Target, a methylated-DNA-[protein]-cysteine S-methyltransferase DNA-binding domain-containing protein from Flavobacteriaceae: MKSPKIVAVPEKMQKYYGTGSMLHPEIGMVEEAIALVPFGKVITIDTLARALAQTYGADVTCPLRIGNHLKRLSKTASQLPFWRVVRTDGYLIKFDNWEYWATVLAKEGFVLKFTKSNQVKVGMQSHQLFQFSIGGADH
Starting binder, an 80-residue minibinder: MEKEIKIAREIIEDLSEFDPDLSAGFSPPYMSEILQNALEIAKALGMEKEYKEKMKDDPTIGDVLDFARELLKELEKRAQ

Folding the sequences together gives this model.
């Protein structure tokens, strides 16, 4: 497991993420955060990225690096709720066996819409969205 | 074409560390810049139709990488 790395936001990304610092999260940081997401709630990638940055003292977190870790968790049959993380635009993340994970979310009470592009839009009401409320991550 | 070659190589280098099955939609601000750069190169090469076909339905990182490699190959061919 690599140590957490905080780097300057790369120049090409500064237009979108600012000029401060960016967290390159370790898989364990993602694991600890998603373990808190209970049955019947989901968290968006942007909320998770913001919470990790706040927890570890960076200005932003790279969402694609979080994605790398979530895909790894899905491939290792992790018991942690990686399936409760969704894209910020509301689409289900396409993990291995994503159709199964869509059925799991449906059983948790989420309304799902399957699109022509083989994507799943996850319908979310405000009470179904997880926000961190402990430590500095209270949103 | 030197500018376009540099941009195509940067796209390939920058995205090579991410899982190719991830959607570009994971990071819309950053990926929108990359997609726009690829579109501009495709237009310059007369490959806009191929861009539209390949990038039309929520492209993955792998889709963008594959297309950037096609762009780079064509750019390098014309630069000979």
């Amino acid at each position: 497991m690599k140590s957490p790395k905080i780097v300057a936001v790369p120049e090409k990304m500064q237009k979108y993420y600012g000029t401060g610092s960016m967290l390159h999260p370790e898989i364990g940081m993602v694991e600890e955060a998603i373990a808190l997401v209970p049955f019947g709630k989901v968290i968006t990638i942007d909320t998770l990225a913001r919470a990790l940055a706040q927890t570890y003292g960076a200005d932003v977190t790279c969402p694609l690096r979080i994605g790398n870790h979530l895909k790894r968790l899905s491939k290792t049959a992790s018991q942690l709720p990686f399936w409760r993380v969704v894209r910020t635009d509301g689409y289900l993340i396409k993990f291995d066996n994503w159709e199964y994970w869509a059925t799991v979310l449906a059983k948790e009470g989420f309304v799902l819409k399957f699109t022509k592009s083989n994507q799943v839009k996850v319908g979310m009401q405000s009470h179904q969205l997880f926000q961190f409320s402990i430590g500095g991550a209270d949103h | 074409m030197e500018k376009e070659i540099k941009i195509a190589r940067e796209i390939i280098e920058d995205l090579s560390e991410f899982d190719p099955d991830l959607s570009a939609g994971f990071s819309p601000p950053y990926m929108s810049e990359i997609l726009q750069n690829a579109l501009e190169i495709a237009k310059a090469l007369g490959m806009e139709k191929e861009y539209k076909e390949k990038m039309k339905d929520d492209p993955t990182i792998g889709d963008v990488l594959d297309f950037a490699r096609e762009l780079l190959k064509e750019l390098e061919k014309r630069a000979q």

The target site combined a basic rim (K12, K15, R65, K71, K75, R87) with a greasier centre formed by I45, C62, P63, L64 and I93, flanked by M13, Y16, Y17, G67 and N68. The binder met it mainly through the loop from E17 to S27 and the start of its second helix, with D14 and D58 reaching the edges. All structures and all effects on binding were computed; none was measured. Each mutant was compared with the current lead, the best design up to that point.

The first mutant carried L22Y and S23Q, neighbours in the binder's long loop. L22 had packed on target L64, G67 and K71, and S23 had hydrogen-bonded to target R87. L22Y plus S23Q / the target: strongly unfavorable, by prediction. The lead was unchanged. The mutant's interface could not be modelled with confidence, so no new contacts can be described; both new side chains were larger than the old, and crowding is a possible reason.

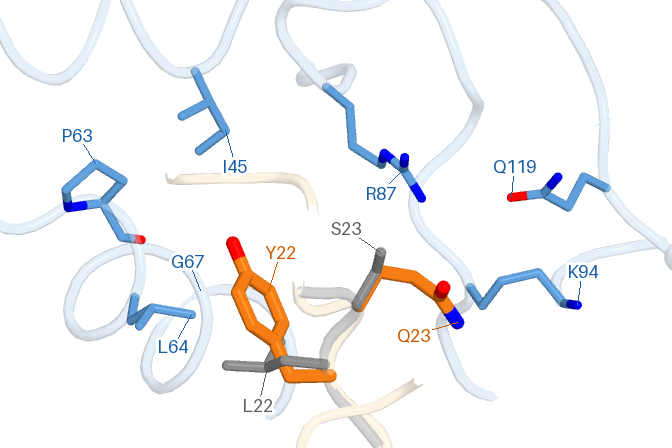
Binder swaps L22Y and S23Q laid onto the earlier design's pose, old side chains gray, new ones orange and target residues, including L64, G67 and R87, blue. Only one of the repeated predictions is pictured each time, with dashes for its possible hydrogen bonds; the text goes by what most predictions agree on, which may be fewer bonds.

The next mutant paired F18L with G25Q, both in the same loop. F18 had packed on target C62 and L64, while G25 had only grazed target R87. It was F18L with G25Q whose predicted consequences were clear: binding worsened greatly, and the lead stayed. Again the model gave no trustworthy placement. The loss of an aromatic ring at 18 and the added bulk at 25 are both plausible causes, and the pair cannot be separated.

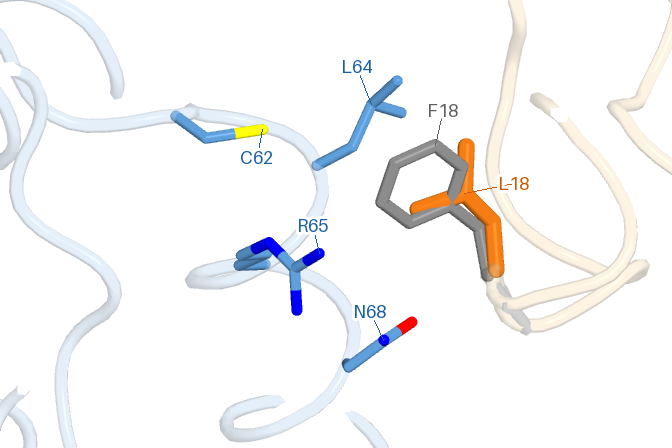
Binder swap F18L laid onto the earlier design's pose, with target C62, L64, R65 and N68.

E17H and F18N came together next. E17 had formed a salt bridge with target R65 and a backbone hydrogen bond to target N68; F18 had its packing on C62 and L64. Provided E17H and F18N were present, the binder's hold on the target was expected to loosen badly, so neither was kept. The new interface was too uncertain to read, but the pair removed a negative charge facing an arginine and put a polar side chain in a greasy spot.

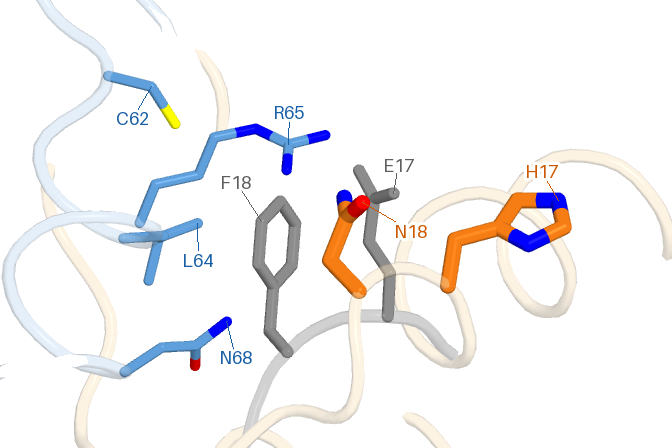
Binder swaps E17H and F18N laid onto the earlier design's pose, with target C62, L64, R65 and N68.

A24V and P29G followed. A24, in the loop, had no steady contact with the target; P29, at the start of the second helix, had packed on target Y16. With A24V and P29G in place, binding was predicted to be stronger than for the current lead, and both swaps were carried forward. G29 made only slight contact with Y16, and V24 still had no steady partner. The contacts therefore do not explain the gain; a change in the binder's own backbone is possible but unproven.

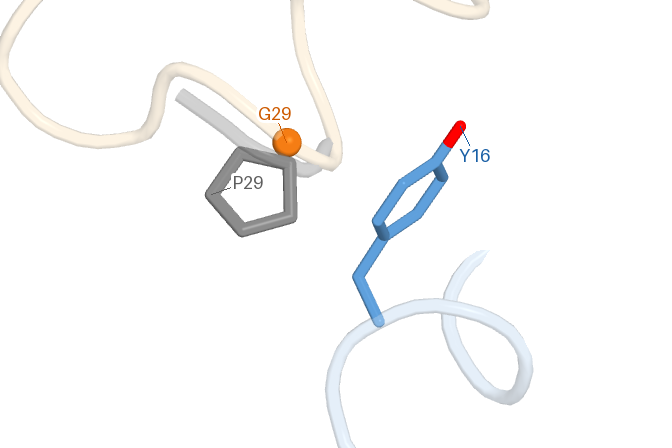
Binder swap P29G beside target Y16.

Y30F and E33D changed two residues of the second helix. In the current lead, Y30 packed on target M13 and L64, and E33 packed on target Y16. Probably, Y30F and E33D left the binder holding the target just as tightly, and the lead was not replaced. F30 kept M13 but lost L64, whereas D33 packed on Y16, hydrogen-bonded to it and formed a salt bridge with target K15. The modelled losses and gains may have offset each other.

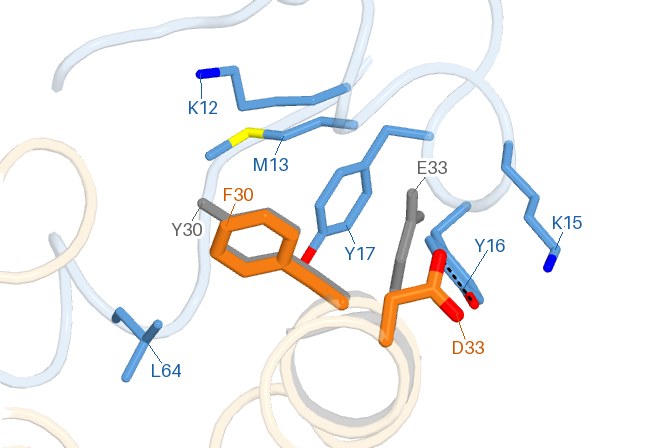
Binder swaps Y30F and E33D, with target residues including M13, K15, Y16 and L64.

The next pair was E10R, on the first helix, and Y30V. E10 had lightly touched target K12, and Y30 had packed on M13 and L64. Mutant E10R/Y30V; predicted target binding greatly diminished, and the lead stood. R10 placed a positive charge close to that of K12, which would be expected to repel it. V30 moved to target Y16 and Y17, and the binder's F26 lost its packing on R87.

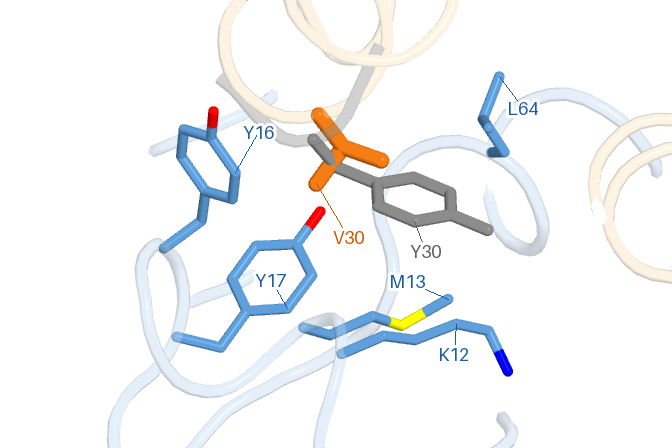
Binder swap Y30V, with target K12, M13, Y16, Y17 and L64.

D19Q and Y30H were then combined. D19 had packed on target K71 and made a backbone hydrogen bond to target N68; Y30 had the same packing as before. D19Q plus Y30H / the target: again strongly unfavorable, as predicted, with no change of lead. Q19 kept the backbone bond but packed on N68 instead of K71, while H30 packed on M13, Y16 and Y17. F26 lost L64 and R87, and D21 gained a salt bridge with target K75. The swap at 19 removed a negative charge near a lysine, a likely part of the cost.

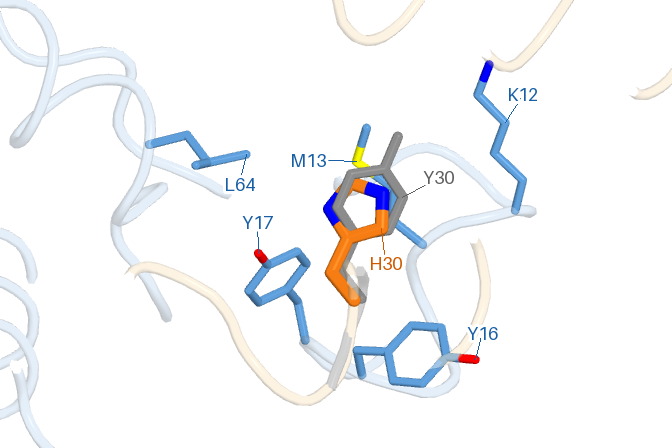
Binder swap Y30H, with target K12, M13, Y16, Y17 and L64.

F18P and D19M altered adjacent loop residues, F18 still on C62 and L64, D19 on K71 and N68. It was F18P with D19M whose modelled consequences came next: binding worsened by a wide margin, and the lead remained. No reliable pose emerged. The pair gave up both an aromatic ring and an acid facing a lysine, which fits the result without assigning blame.

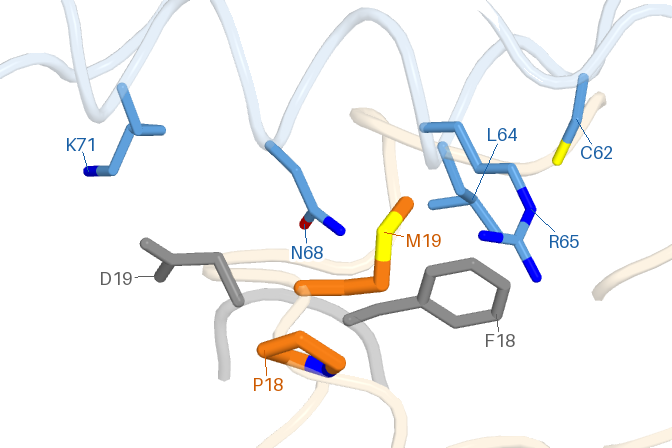
Binder swaps F18P and D19M laid onto the earlier design's pose, with target C62, L64, R65, N68 and K71.

M31L and N37H lay on the second helix. M31 had brushed target L64, and N37 had no steady contact. Provided M31L and N37H were present, the binder's hold on the target was predicted to tighten, and both joined the lead. L31 now packed on L64, a match of two greasy side chains that may have helped, while H37 still touched nothing steadily. Elsewhere D19 gained packing on N68, Y30 gained K12 and G29 gained a backbone hydrogen bond to Y16, but F18 lost C62, F26 lost R87 and I61 lost L64.

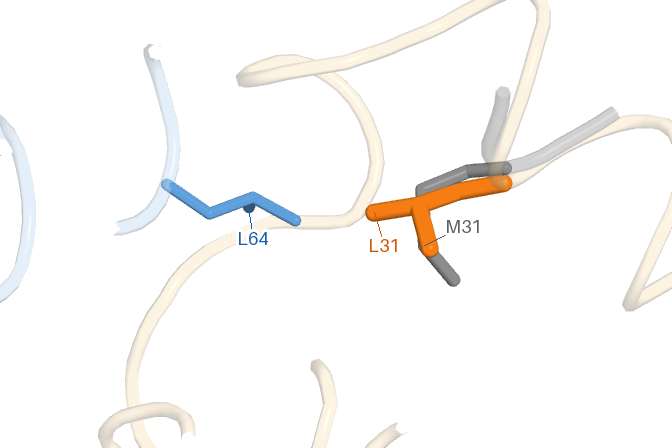
Binder swap M31L beside target L64.

Y30D and D58R were next. Y30 now packed on target K12, M13, Y16 and L64; D58, in a distant loop, formed a salt bridge with target R87 and packed on target Q119. With Y30D and D58R in place, binding was predicted to be far weaker than for the current lead, which was retained. The interface could not be placed confidently. D58R would set a positive charge against R87 in place of an attractive one, a likely contributor.

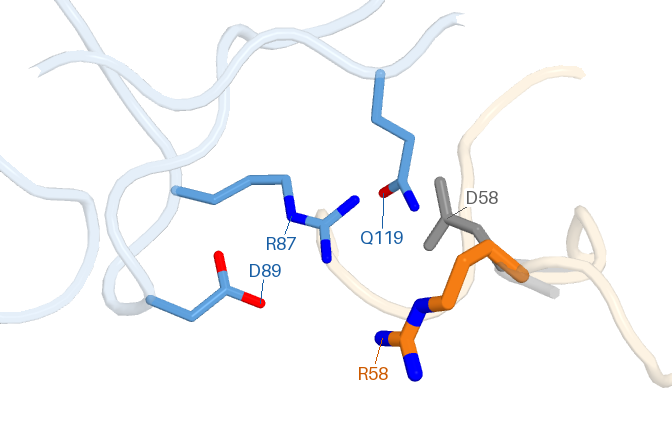
Binder swap D58R laid onto the earlier design's pose, with target R87, D89 and Q119.

M55I, in a loop, and V64I, on the fourth helix, changed two binder residues with no steady target contact. Probably, M55I and V64I left the binder holding the target more tightly, and both were carried forward. Neither isoleucine gained a steady contact, so the interface does not account for the improvement. An effect on the binder's own packing is conceivable.

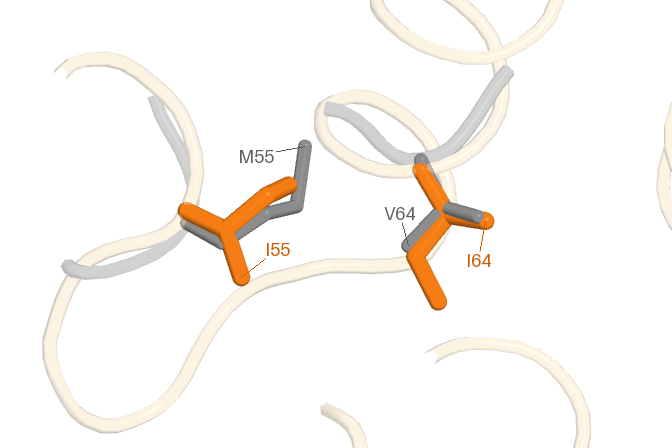
Binder swaps M55I and V64I, with no target residue close enough to be drawn.

R9K and E33F followed. R9 had no steady target contact; E33 hydrogen-bonded to target Y16 and packed on it. Mutant R9K/E33F; predicted target binding much diminished, and the lead was kept. F33 still packed on Y16 but lost the hydrogen bond, suggesting that ring contact alone did not replace the acid. E10 also lost its salt bridge with K12, Y30 its packing on K12 and D57 its packing on target S117, although D58 gained a hydrogen bond to Q119.

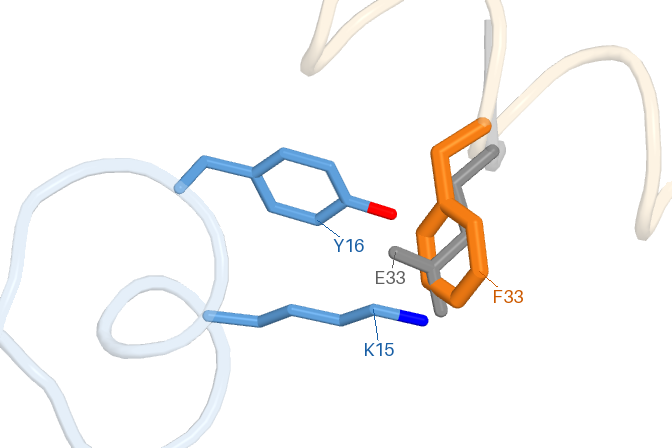
Binder swap E33F, with target K15 and Y16.

D21Y and F26N both fell in the long loop. D21 packed on target K71 and formed a salt bridge with it, despite lying close to the like charge of target D96; F26 packed on target I45, G67 and I93. D21Y plus F26N / the target: markedly unfavorable in the prediction, leaving the lead as it was. Y21 only skimmed K71, K94 and D96, and N26 shifted to R87. Losing both a charge pair and a greasy anchor probably hurt.

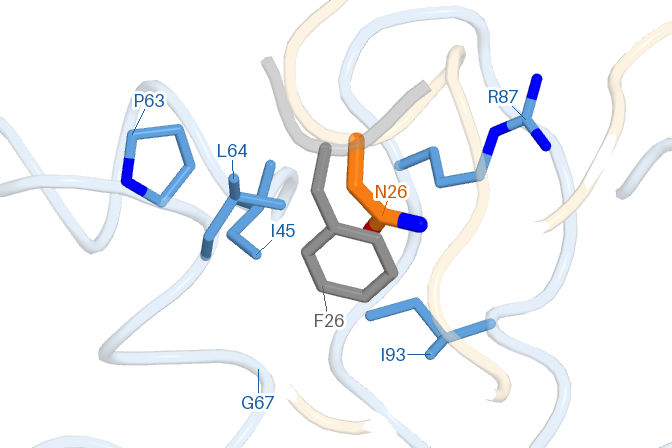
Binder swap F26N, with target residues including I45, G67, R87 and I93.

F18D came with S23N. F18 now packed on target L64 and R65, and S23 hydrogen-bonded to R87. It was F18D with S23N whose computed consequences were reported next: binding worsened severely, and the lead held its place. D18 stayed against L64 and gained a hydrogen bond to N68, but N23 lost its steady contact. D21 traded K71 for K75, E33 gained a salt bridge with K15, E17 lost its backbone bond to N68 and Y30 lost L64. A charged side chain was probably a poor substitute for a ring against leucine.

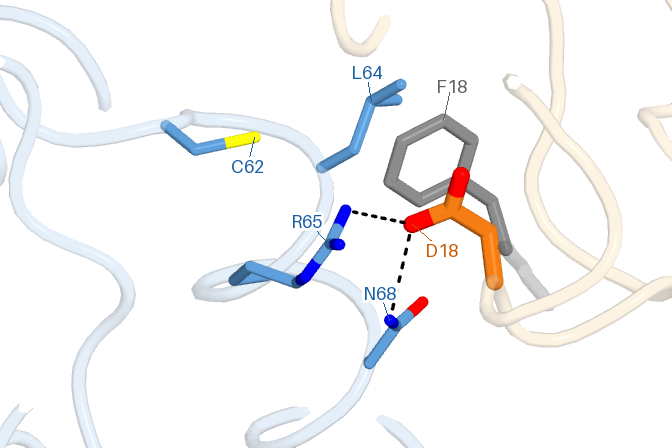
Binder swap F18D, with target C62, L64, R65 and N68.

E10D and F18W were tried together. E10 formed a salt bridge with target K12, and F18 packed on L64 and R65. Provided E10D and F18W were present, the binder's grip was expected to loosen greatly, and the lead did not change. W18 kept both partners and added C62, yet D10, one carbon shorter, no longer reached K12 steadily. D14 gained packing on K12, while L31 lost L64 and D57 lost its contacts with S117. The shorter acid may have cost more than the larger ring returned.

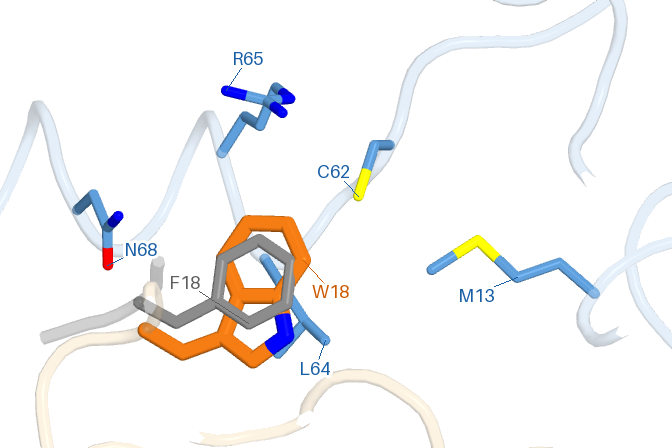
Binder swap F18W, with target residues including C62, L64, R65 and N68.

D14Q and E33L removed two acids. D14 had a salt bridge with target K12, and E33 had its hydrogen bond and packing on Y16. With D14Q and E33L in place, binding was predicted to be far weaker than for the current lead, which stayed. Q14 and L33 still packed on K12 and Y16, but the salt bridge and the hydrogen bond were gone, a likely reason. F26 gained L64, whereas G29 lost its backbone bond to Y16 and Y30 lost K12.

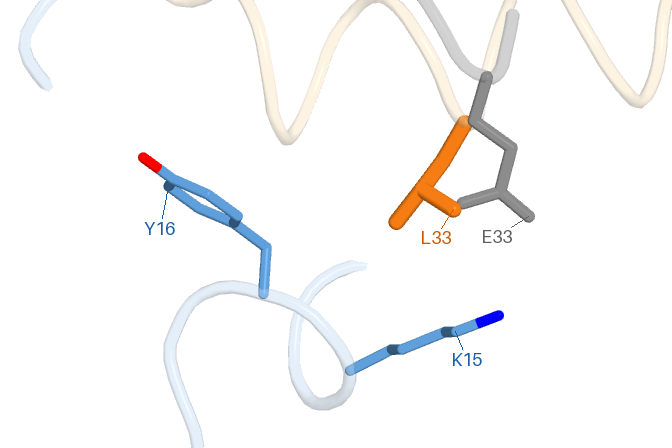
Binder swap E33L, with target K15 and Y16.

D14N and L22W came last. D14 paired with K12 as before, and L22 packed on L64, G67 and K71. Probably, D14N and L22W left the binder holding the target much less tightly, so neither was adopted. W22 kept all three partners and added I93 and a hydrogen bond to N68; D19 gained a salt bridge with K71, and G25 gained backbone bonds with target T88 and D89. Against that, D14 and E10 both lost their salt bridges with K12, and E17 lost its backbone bond to N68. The lost charge pairs offer a partial explanation at best.

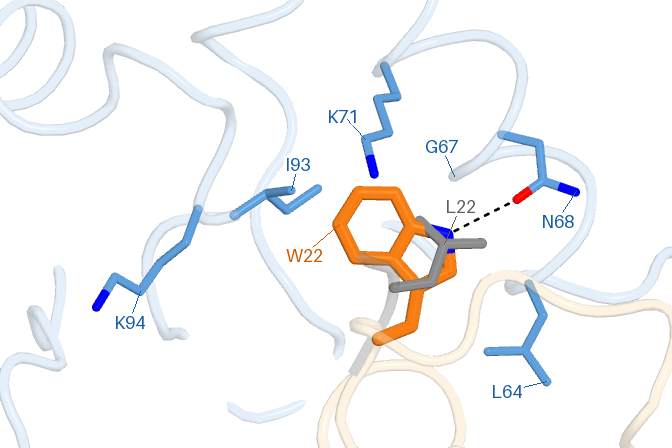
Binder swap L22W, with target residues including L64, G67, N68, K71 and I93.

The best design overall carried A24V, P29G, M31L, N37H, M55I and V64I, and was predicted to bind far better than the start: MEKEIKIAREIIEDLSEFDPDLSVGFSPGYLSEILQHALEIAKALGMEKEYKEKIKDDPTIGDILDFARELLKELEKRAQ

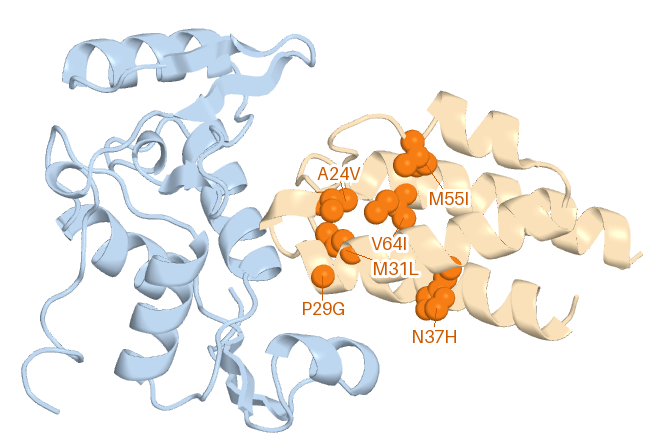
The whole final complex, target pale blue and binder pale orange, with the side chains that differ from the start shown as orange spheres.

For this target, the predictions favored acids facing the basic rim: E10 and D14 toward K12, E17 toward R65, D19 and D21 toward K71, and D58 toward R87. Every mutant that replaced one of these fared far worse, even when E10 was merely shortened to aspartate, though always alongside a second swap. At 33 an acid beside Y16 and K15 was favored; aspartate was tolerated together with Y30F, whereas phenylalanine and leucine appeared only in much weaker mutants.

In the greasy centre, the predictions favored phenylalanine at 18 and 26, leucine at 22 and 31, and a tyrosine-sized aromatic at 30, where phenylalanine was tolerated but valine, histidine and aspartate were not. At 18, leucine, asparagine, proline, aspartate and even tryptophan all accompanied large losses; at 22, so did tyrosine and tryptophan. More contact was therefore no guarantee of a better prediction. Small residues looked safest at S23 and G25, and glycine at 29 was compatible with a backbone bond to Y16. The changes to avoid were positive charge near K12 or R87, and polar or charged replacements at 18 and 26. Because every mutant paired two swaps, each of these lessons remains provisional, and the gains that came with residues far from the target remain unexplained.